Student: The target is a bacterial DUF4280 domain-containing protein, with this sequence: MPPVVCENATCMCAAGTAPQPLSVTSQMIYKIDGMKVATIMDMTPGVNLKPFGTCNILTASASGVPTPCVPAPVGPWQPGSVVQGVMGLKVLTIPATVNCGVGGVISVVQPNNIIEQSV

The starting design is a 71-residue minibinder: DNYYERVIKQLKKAAKSPKLIKLLLRVLKIARKILKEQLKFFPNDPIVRREAKKWLKFIEKAIKWLEKKLQ

Structure prediction before any mutation:
Amino acid sequence: MPPVVCENATCMCAAGTAPQPLSVTSQMIYKIDGMKVATIMDMTPGVNLKPFGTCNILTASASGVPTPCVPAPVGPWQPGSVVQGVMGLKVLTIPATVNCGVGGVISVVQPNNIIEQSV
Amino acid sequence: DNYYERVIKQLKKAAKSPKLIKLLLRVLKIARKILKEQLKFFPNDPIVRREAKKWLKFIEKAIKWLEKKLQ
């Protein structure tokens, strides 16, 4: 069974320079060890996904001037759990990616320390 | 919030060429669209609504400034 993603999971954009914790806002009922379970809809710019430092794609377009990340995740996280749902939303599991409108790929790199310990 | 203002201020400093300004406008308009759609989907959480509106306000300010810069 793929690892479930919980709030404060570590996210990173392939074009980014800094990781960011995932906030979970799509549901508040299902928790693992007190942490909210993320769904494929937890990808709101500025809320669930904050800027990943600077963006290498935007920086290249700026002739090397460091340019901040503008997270523009297009669509829900993919692929999500095929068997688990919360309130009609697919549970977010590893691997999880969402494309940014800039061209980078945002992924969950660590789903939560509790899941890693139970493996 | 100071964090969002710092991000927008850094974008304004980097936006020197028309090519980059046009790219930033396209990306900010995508982020604005996604924010507005998500706000419709999750309207009842006051923390989510407040944070989304803050980010939307800074995005709108950045778009307006960048469009003026292209003139």
């Amino acid at each position: 069974m793929p690892p479930v993603v919980c709030e404060n999971a570590t996210c990173m954009c392939a074009a980014g320079t800094a990781p960011q914790p995932l906030s979970v806002t799509s549901q508040m009922i299902y928790k693992i060890d007190g942490m909210k379970v993320a769904t494929i809809m937890d990808m709101t710019p500025g809320v669930n996904l904050k800027p990943f430092g600077t963006c290498n794609i935007l920086t290249a377009s700026a002739s090397g001037v460091p340019t901040p990340c503008v997270p523009a995740p297009v669509g829900p996280w993919q692929p999500g759990s095929v068997v688990q749902g919360v309130m009609g939303l697919k549970v977010l599991t590893i691997p999880a990616t969402v494309n940014c409108g800039v061209g980078g790929v945002i992924s969950v790199v660590q789903p939560n320390n509790i899941i890693e310990q139970s493996v | 919030d100071n964090y969002y203002e710092r991000v927008i201020k850094q974008l304004k400093k980097a936006a020197k060429s028309p090519k980059l300004i046009k790219l930033l406008l396209r990306v900010l308009k995508i982020a604005r669209k996604i924010l507005k759609e998500q706000l419709k989907f999750f309207p009842n959480d006051p923390i989510v609504r407040r944070e989304a509106k803050k980010w939307l306000k800074f995005i709108e300010k950045a778009i307006k400034w960048l469009e003026k810069k292209l003139q």

How does it sit on the target?

Tutor: Every structure and every effect on binding here comes from computation, not from experiment. The binder has three helices. The first lies against target Pro51 and Pro68. The second runs from target Leu58 past Val70 and Pro45 to Met41 and Thr44, where binder Gln38 makes hydrogen bonds. The following loop and third helix reach target Ser26, Thr25 and Val47.

Student: Take asparagine in place of Lys9, a first-helix residue with no lasting target contact. Would that hurt the predicted grip?

Tutor: No, binding is expected to hold steady, and the starting design remains the incumbent, the one to beat. Asn9 does not engage the target either, which probably explains the indifference.

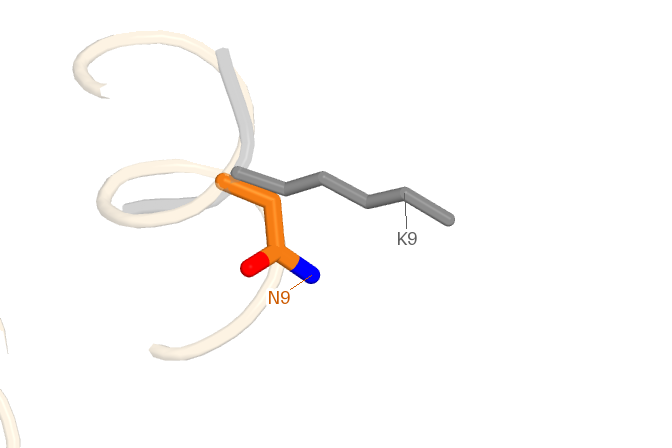
Asparagine in place of Lys9, with the old side chain gray and the new one orange; target residues, blue elsewhere, are too distant to appear. The close-ups each come from a single predicted structure, whose polar contacts are dashed; the text follows the consensus of the predictions, so the two can differ.

Student: Gln10, next door, rests against target Pro68. With arginine in its place, is the binder predicted to be stronger or weaker?

Tutor: Neither, so the incumbent stays. Arg10 also rests against Pro68, and the carbon stretch of either side chain can presumably cover the proline ring.

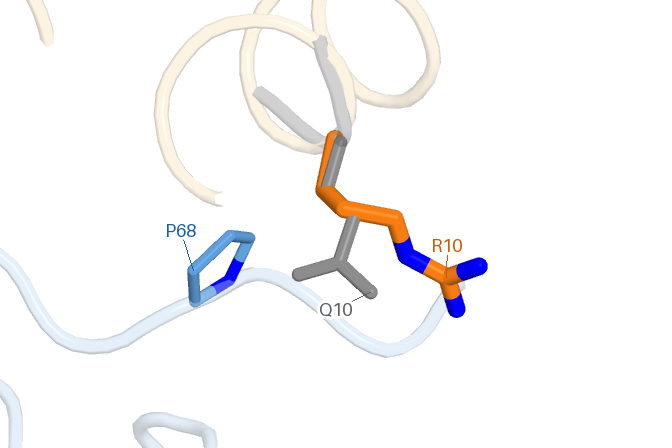
Arginine in place of Gln10, beside target Pro68.

Student: Asp45, in the loop before the third helix, only grazes target Met28. Would asparagine in its place mature the predicted affinity?

Tutor: Yes, and this mutant becomes the incumbent. Asn45 forms a hydrogen bond with the backbone of target Thr25. Asparagine is similar in size to aspartate but is neutral and can donate a hydrogen bond, which may suit this stretch of backbone better.

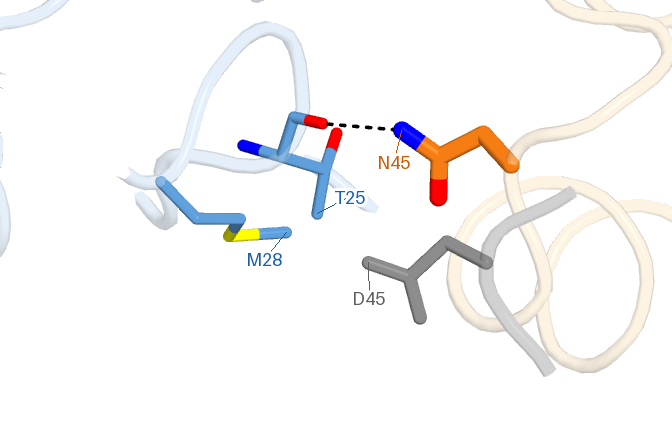
Asparagine in place of Asp45, with target Thr25 and Met28.

Student: Ser17, in the loop after the first helix, brushes target Ser61. Would lysine in its place loosen the modelled hold?

Tutor: No, predicted binding is about the same, and the mutation is not kept. Lys17 reaches target Ser63 with a hydrogen bond, but a flexible side chain competing with water may gain little from that.

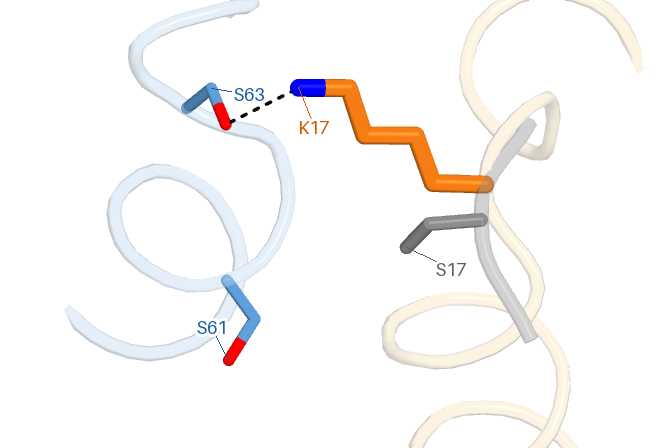
Lysine in place of Ser17, with target Ser61 and Ser63.

Student: Consider threonine in place of Ile34 and glycine in place of Gln38, both in the second helix. Ile34 covers target Pro45, Ala72, Pro73 and Val74. Gln38 lies against target Met43 and Thr44, hydrogen bonding to Thr44 and the Met41 backbone. Stronger or weaker?

Tutor: Weaker, by prediction, so the incumbent stands. Thr34 touches target Met43, Pro45 and Pro73 and bonds to the Pro73 backbone. Gly38 scarcely reaches Thr44, and binder Glu51 loses target Val47. Losing the glutamine's hydrogen bonds is a plausible cause, and glycine also tends to destabilize helices, but the mutations are not separated here.

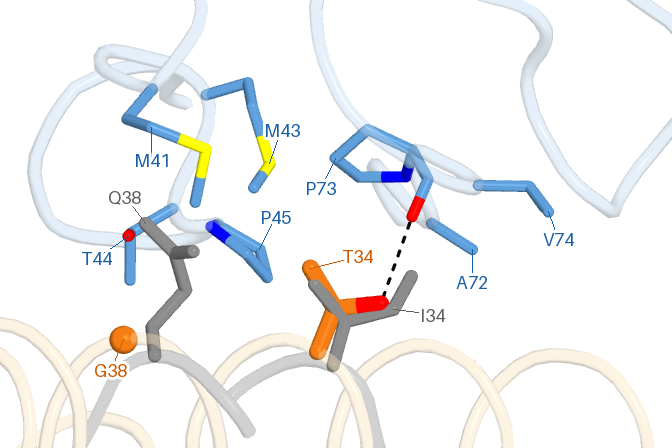
Threonine in place of Ile34 and glycine in place of Gln38, with target residues including Met41, Thr44, Pro45 and Pro73.

Student: In the same helix, Val27 meets target Val70 and Val102, and Leu35 meets target Pro45. Would phenylalanine in place of Val27, with tyrosine in place of Leu35, count as affinity maturation?

Tutor: No, predicted affinity erodes sharply, and the pair is dropped. The mutant cannot be placed reliably on the target, so its contacts are unknown. The rings may be too bulky for a close-fitting helix face, though either could be responsible.

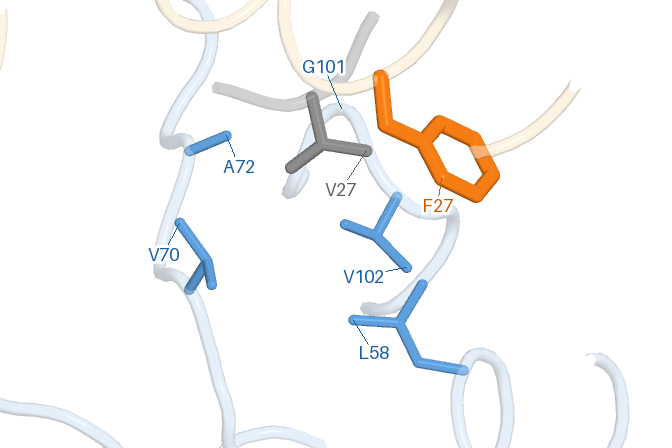
Phenylalanine in place of Val27, with target residues including Leu58, Val70 and Val102.

Student: Leu11, in the first helix, touches target Pro68 and Val70. Would methionine in its place hurt the grip?

Tutor: No, computed binding holds, and the incumbent is unchanged. Met11 keeps Pro68 but not Val70, suggesting that the latter contact is dispensable at this position.

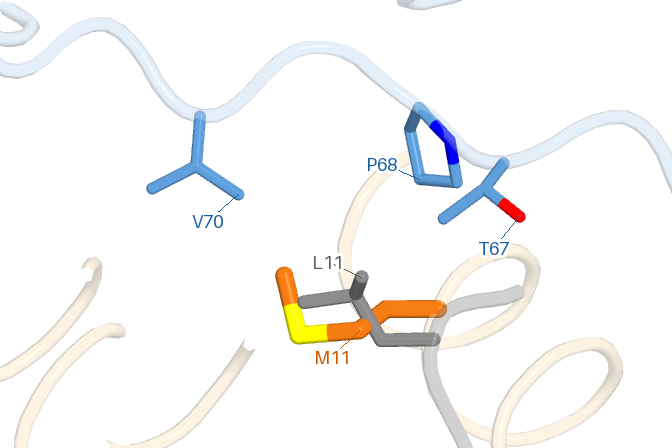
Methionine in place of Leu11, with target Thr67, Pro68 and Val70.

Student: What about phenylalanine in place of Leu24, methionine in place of Phe41 and tyrosine in place of Ala52? In the second helix, Leu24 meets target Leu58, and Phe41 meets target Met41 and Leu89. Ala52, in the third, skims target Thr44 and Val47. Is this a stronger binder or a weaker one?

Tutor: A far weaker one in the prediction, so it is set aside. Phe24 adds target Thr67, and Tyr52 hydrogen bonds to target Thr25 and Thr44. However, the new methionine hardly reaches target Met41, binder Leu28 loses target Val70, and Asn45 loses its backbone bond. The larger residues may shift the binder, gaining local contacts at the expense of overall fit.

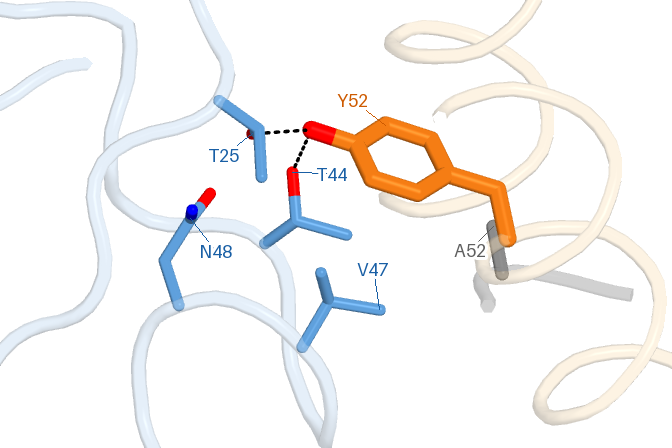
Tyrosine in place of Ala52, with target Thr25, Thr44, Val47 and Asn48.

Student: Tyr3 and Gln10, in the first helix, touch target Pro51 and Pro68 respectively, while Leu23, in the second, touches target Leu58. Would phenylalanine in place of Tyr3, lysine in place of Gln10 and alanine in place of Leu23 mature affinity?

Tutor: No, expected affinity falls steeply, and none is kept. No dependable bound arrangement emerges, so contacts cannot explain the fall. Alanine offers Leu58 less hydrophobic surface, but that is only one candidate cause.

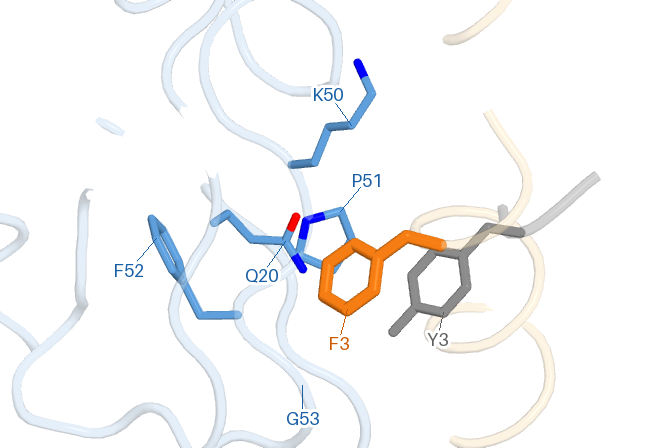
Phenylalanine in place of Tyr3, laid onto the earlier design's pose, near target Lys50, Pro51 and Phe52.

Student: Would phenylalanine in place of Ile34, by itself, hurt the grip? The isoleucine sits among target Pro45, Ala72, Pro73 and Val74.

Tutor: Yes, it greatly weakens predicted binding, and the incumbent stays. Phe34 lies along target Pro73, Val74 and Gly75, leaving Pro45 and Ala72. Binder Leu35 gains target Thr44, but Gln38 loses its bond to the target Met41 backbone and Phe41 loses target Leu89. The ring seems too large, disturbing contacts farther along the helix.

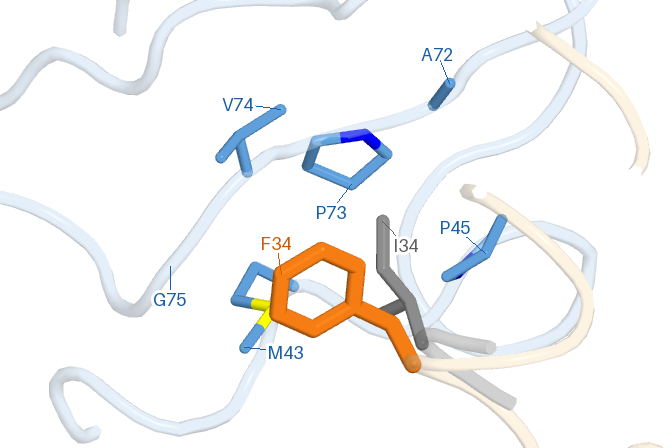
Phenylalanine in place of Ile34, with target residues including Pro45, Pro73, Val74 and Gly75.

Student: Leu11 meets target Pro68 and Val70, and Ile30, in the second helix, meets target Ala72. Is binding stronger or weaker with valine in place of Leu11 and tyrosine in place of Ile30?

Tutor: It is modelled as weaker, so neither carries forward. Val11 retains only Pro68, Tyr30 touches Ala72 and Val74, and binder Val7 gains target Pro51. The contacts do not settle why, since methionine at position 11 also gives up Val70 without penalty.

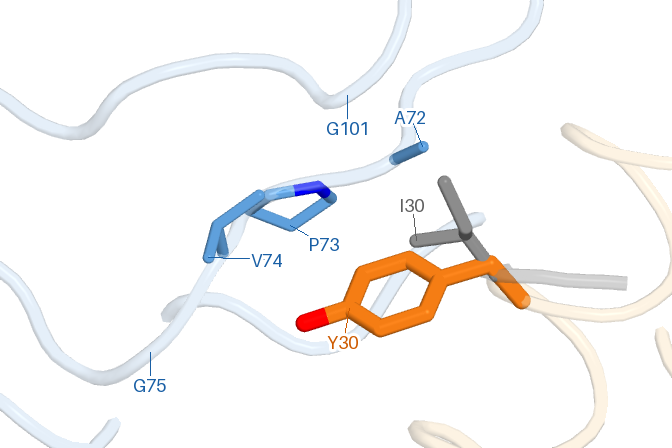
Tyrosine in place of Ile30, with target residues including Ala72, Val74 and Gly101.

Student: Would threonine in place of both Ile34 and Asn45 be affinity-maturing? Ile34 fills the patch around target Pro45 and Pro73, and Asn45 bonds to the target Thr25 backbone.

Tutor: No, predicted affinity stays flat, leaving the incumbent in place. Thr34 keeps Pro45 and hydrogen bonds to the Pro73 backbone, while Thr45 merely brushes Thr25. A bond gained may offset a bond lost.

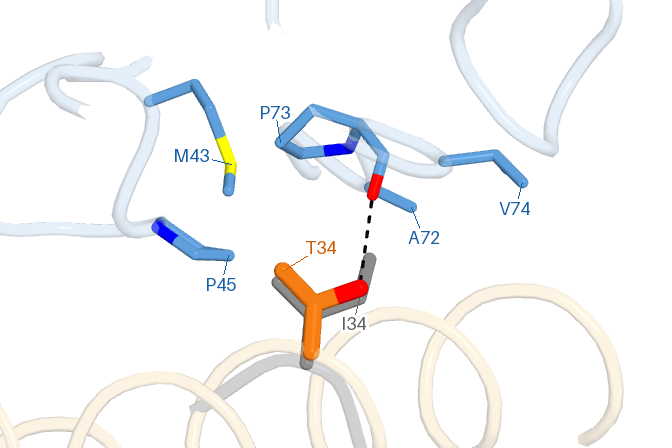
Threonine in place of Ile34, with target residues including Pro45, Ala72 and Pro73.

Student: Gln38 bonds to target Met41 and Thr44, and Glu51, in the third helix, leans on target Val47. Would leucine in place of Gln38 and isoleucine in place of Glu51 hurt the grip?

Tutor: Yes, predicted binding is much weaker, and the mutant is discarded. It has no trustworthy placement to inspect. Leucine cannot make glutamine's side-chain hydrogen bonds, a loss shared with the earlier glycine mutant, but Ile51 may contribute too.

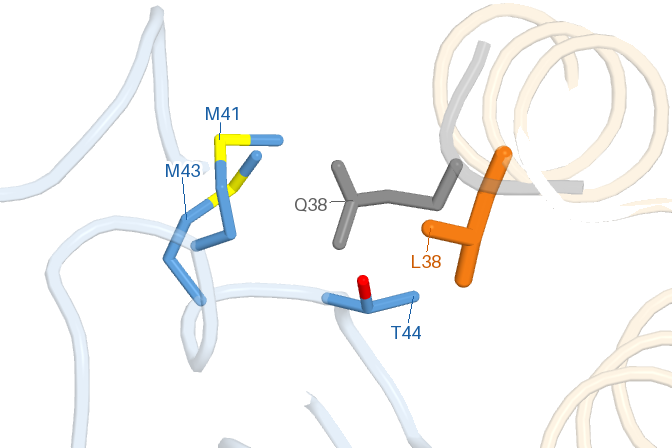
Leucine in place of Gln38, with target Met41, Met43 and Thr44.

Student: Take glutamate in place of Gln10, glutamine in place of Ile34 and valine in place of Phe42. Gln10 touches target Pro68, Ile34 the patch around target Pro45 and Pro73, and the loop residue Phe42 target Ser26, Met41 and Leu89. Stronger or weaker?

Tutor: Far weaker as computed, so the incumbent holds. Glu10 keeps Pro68, Gln34 keeps only Pro45, and Val42 has no stable contact. Binder Asn45 and Glu51 also lose their holds on target Thr25 and Val47. This end of the interface probably loosens, though no single mutation can be blamed.

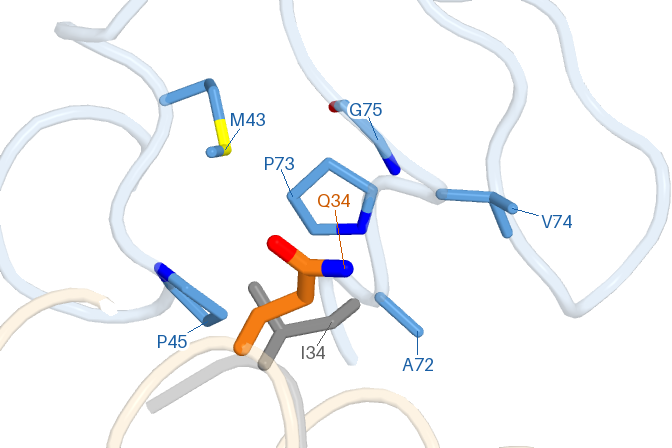
Glutamine in place of Ile34, with target residues including Pro45, Ala72 and Pro73.

Student: Val7, in the first helix, touches target Pro68, and Leu20, in the second, touches target Ser61 and Ala62. Ile34 still covers its proline-rich patch. Would isoleucine in place of Val7, alanine in place of Leu20 and threonine in place of Ile34 mature affinity?

Tutor: Yes, predicted affinity rises, and all three enter the new incumbent. Ile7 keeps Pro68, Ala20 keeps Ala62, and Thr34 touches Pro45 while bonding to the Pro73 backbone. Binder Leu23, Val27 and Ile30 gain target Val102, Leu58 and Gly101 respectively. Smaller side chains may let the second helix settle closer, but the credit belongs to the set.

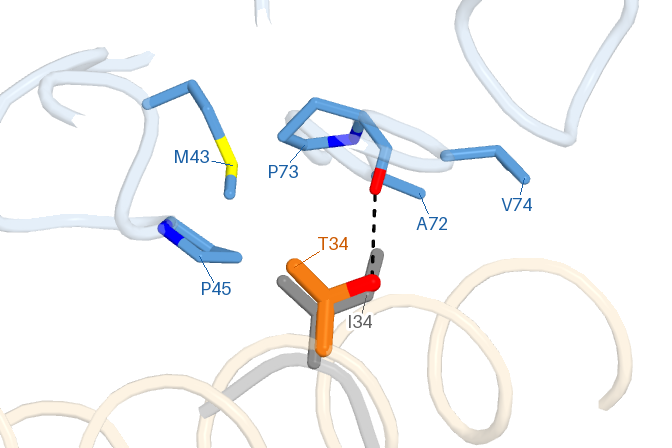
Threonine in place of Ile34, with target residues including Met43, Pro45 and Pro73.

Student: Ser17 grazes target Ser61, and Val48, in the third helix, touches target Thr25. Would lysine in place of Ser17, now with leucine in place of Val48, hurt the grip?

Tutor: No, it improves the predicted grip, and this mutant takes over as incumbent. Leu48 spans target Thr25, Thr44 and Val47, while Lys17 only skims target Ser63. Binder Lys19 gains target Ser61, and Phe42 regains target Leu89. Leucine's longer reach is the likelier cause, since Lys17 alone changes little, although that comparison involves an earlier incumbent.

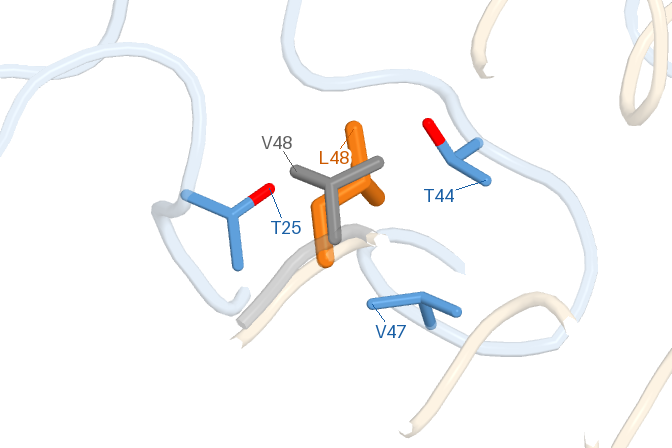
Leucine in place of Val48, with target Thr25, Thr44 and Val47.

Student: Consider arginine in place of Lys13, isoleucine in place of Leu35 and methionine in place of Phe41. Lys13, in the first helix, brushes target Val65, Leu35 meets target Thr44 and Pro45, and Phe41 meets target Met41 and Leu89. Stronger or weaker?

Tutor: Neither; it is predicted to bind equivalently, so the incumbent stays. Arg13 still just brushes Val65, Ile35 keeps Pro45, and the new methionine touches target Met41. These hydrophobic replacements apparently preserve enough of the fit.

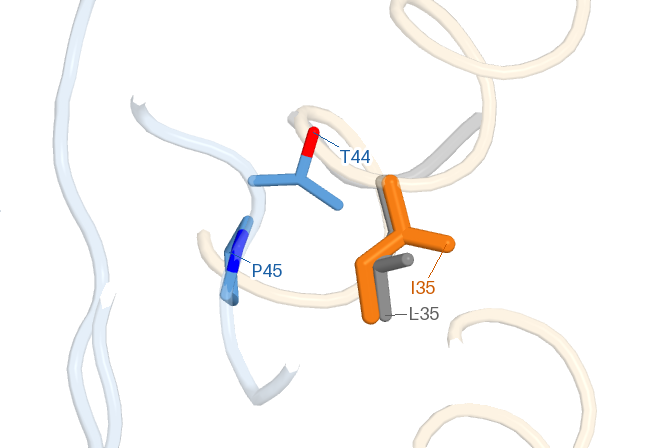
Isoleucine in place of Leu35, with target Thr44 and Pro45.

Student: Which design is best overall?

Tutor: The incumbent carrying Ile7, Lys17, Ala20, Thr34, Asn45 and Leu48. It is predicted to bind far better than the start, with a confidently modelled interface. Its sequence is: DNYYERIIKQLKKAAKKPKAIKLLLRVLKIARKTLKEQLKFFPNNPILRREAKKWLKFIEKAIKWLEKKLQ

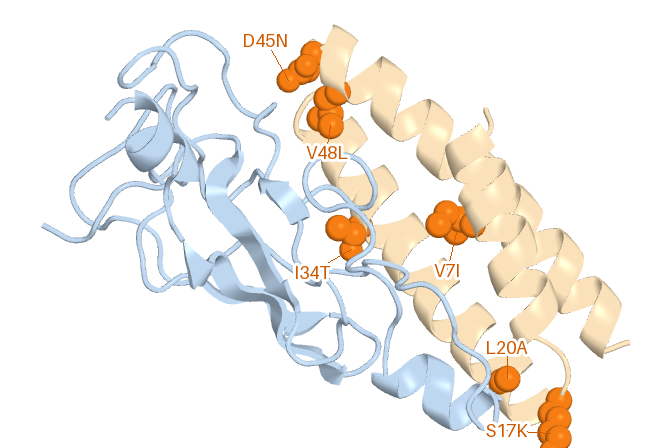
The whole final complex, with the target pale blue, the binder pale orange and side chains that differ from the start as orange spheres.

Student: So what does this target want from a binder?

Tutor: The predictions favor a close-fitting second helix with moderately sized aliphatic side chains. Binder Leu23, Leu24, Val27, Leu28 and Ile30 cover target Leu58, Val70, Ala72 and Val102. Flanking them, binder Ile7 and Leu11 meet target Pro68, while Phe41 and Phe42 meet target Met41 and Leu89. In the third helix, leucine at position 48 reaches across target Thr25, Thr44 and Val47.

They also favor neutral polar residues where the target offers backbone: Thr34 for target Pro73, Gln38 for target Met41 and Asn45 for target Thr25. Only the asparagine's benefit is seen in isolation. Positions 9, 10, 11 and 17 tolerate the single mutations tried.

They argue most directly against an aromatic ring at position 34. From combined mutants, and so less certainly, they also discourage new aromatics at positions 24, 27, 30, 35 and 52, shrinking Leu23 or Phe42, and giving up the hydrogen bonds of Gln38.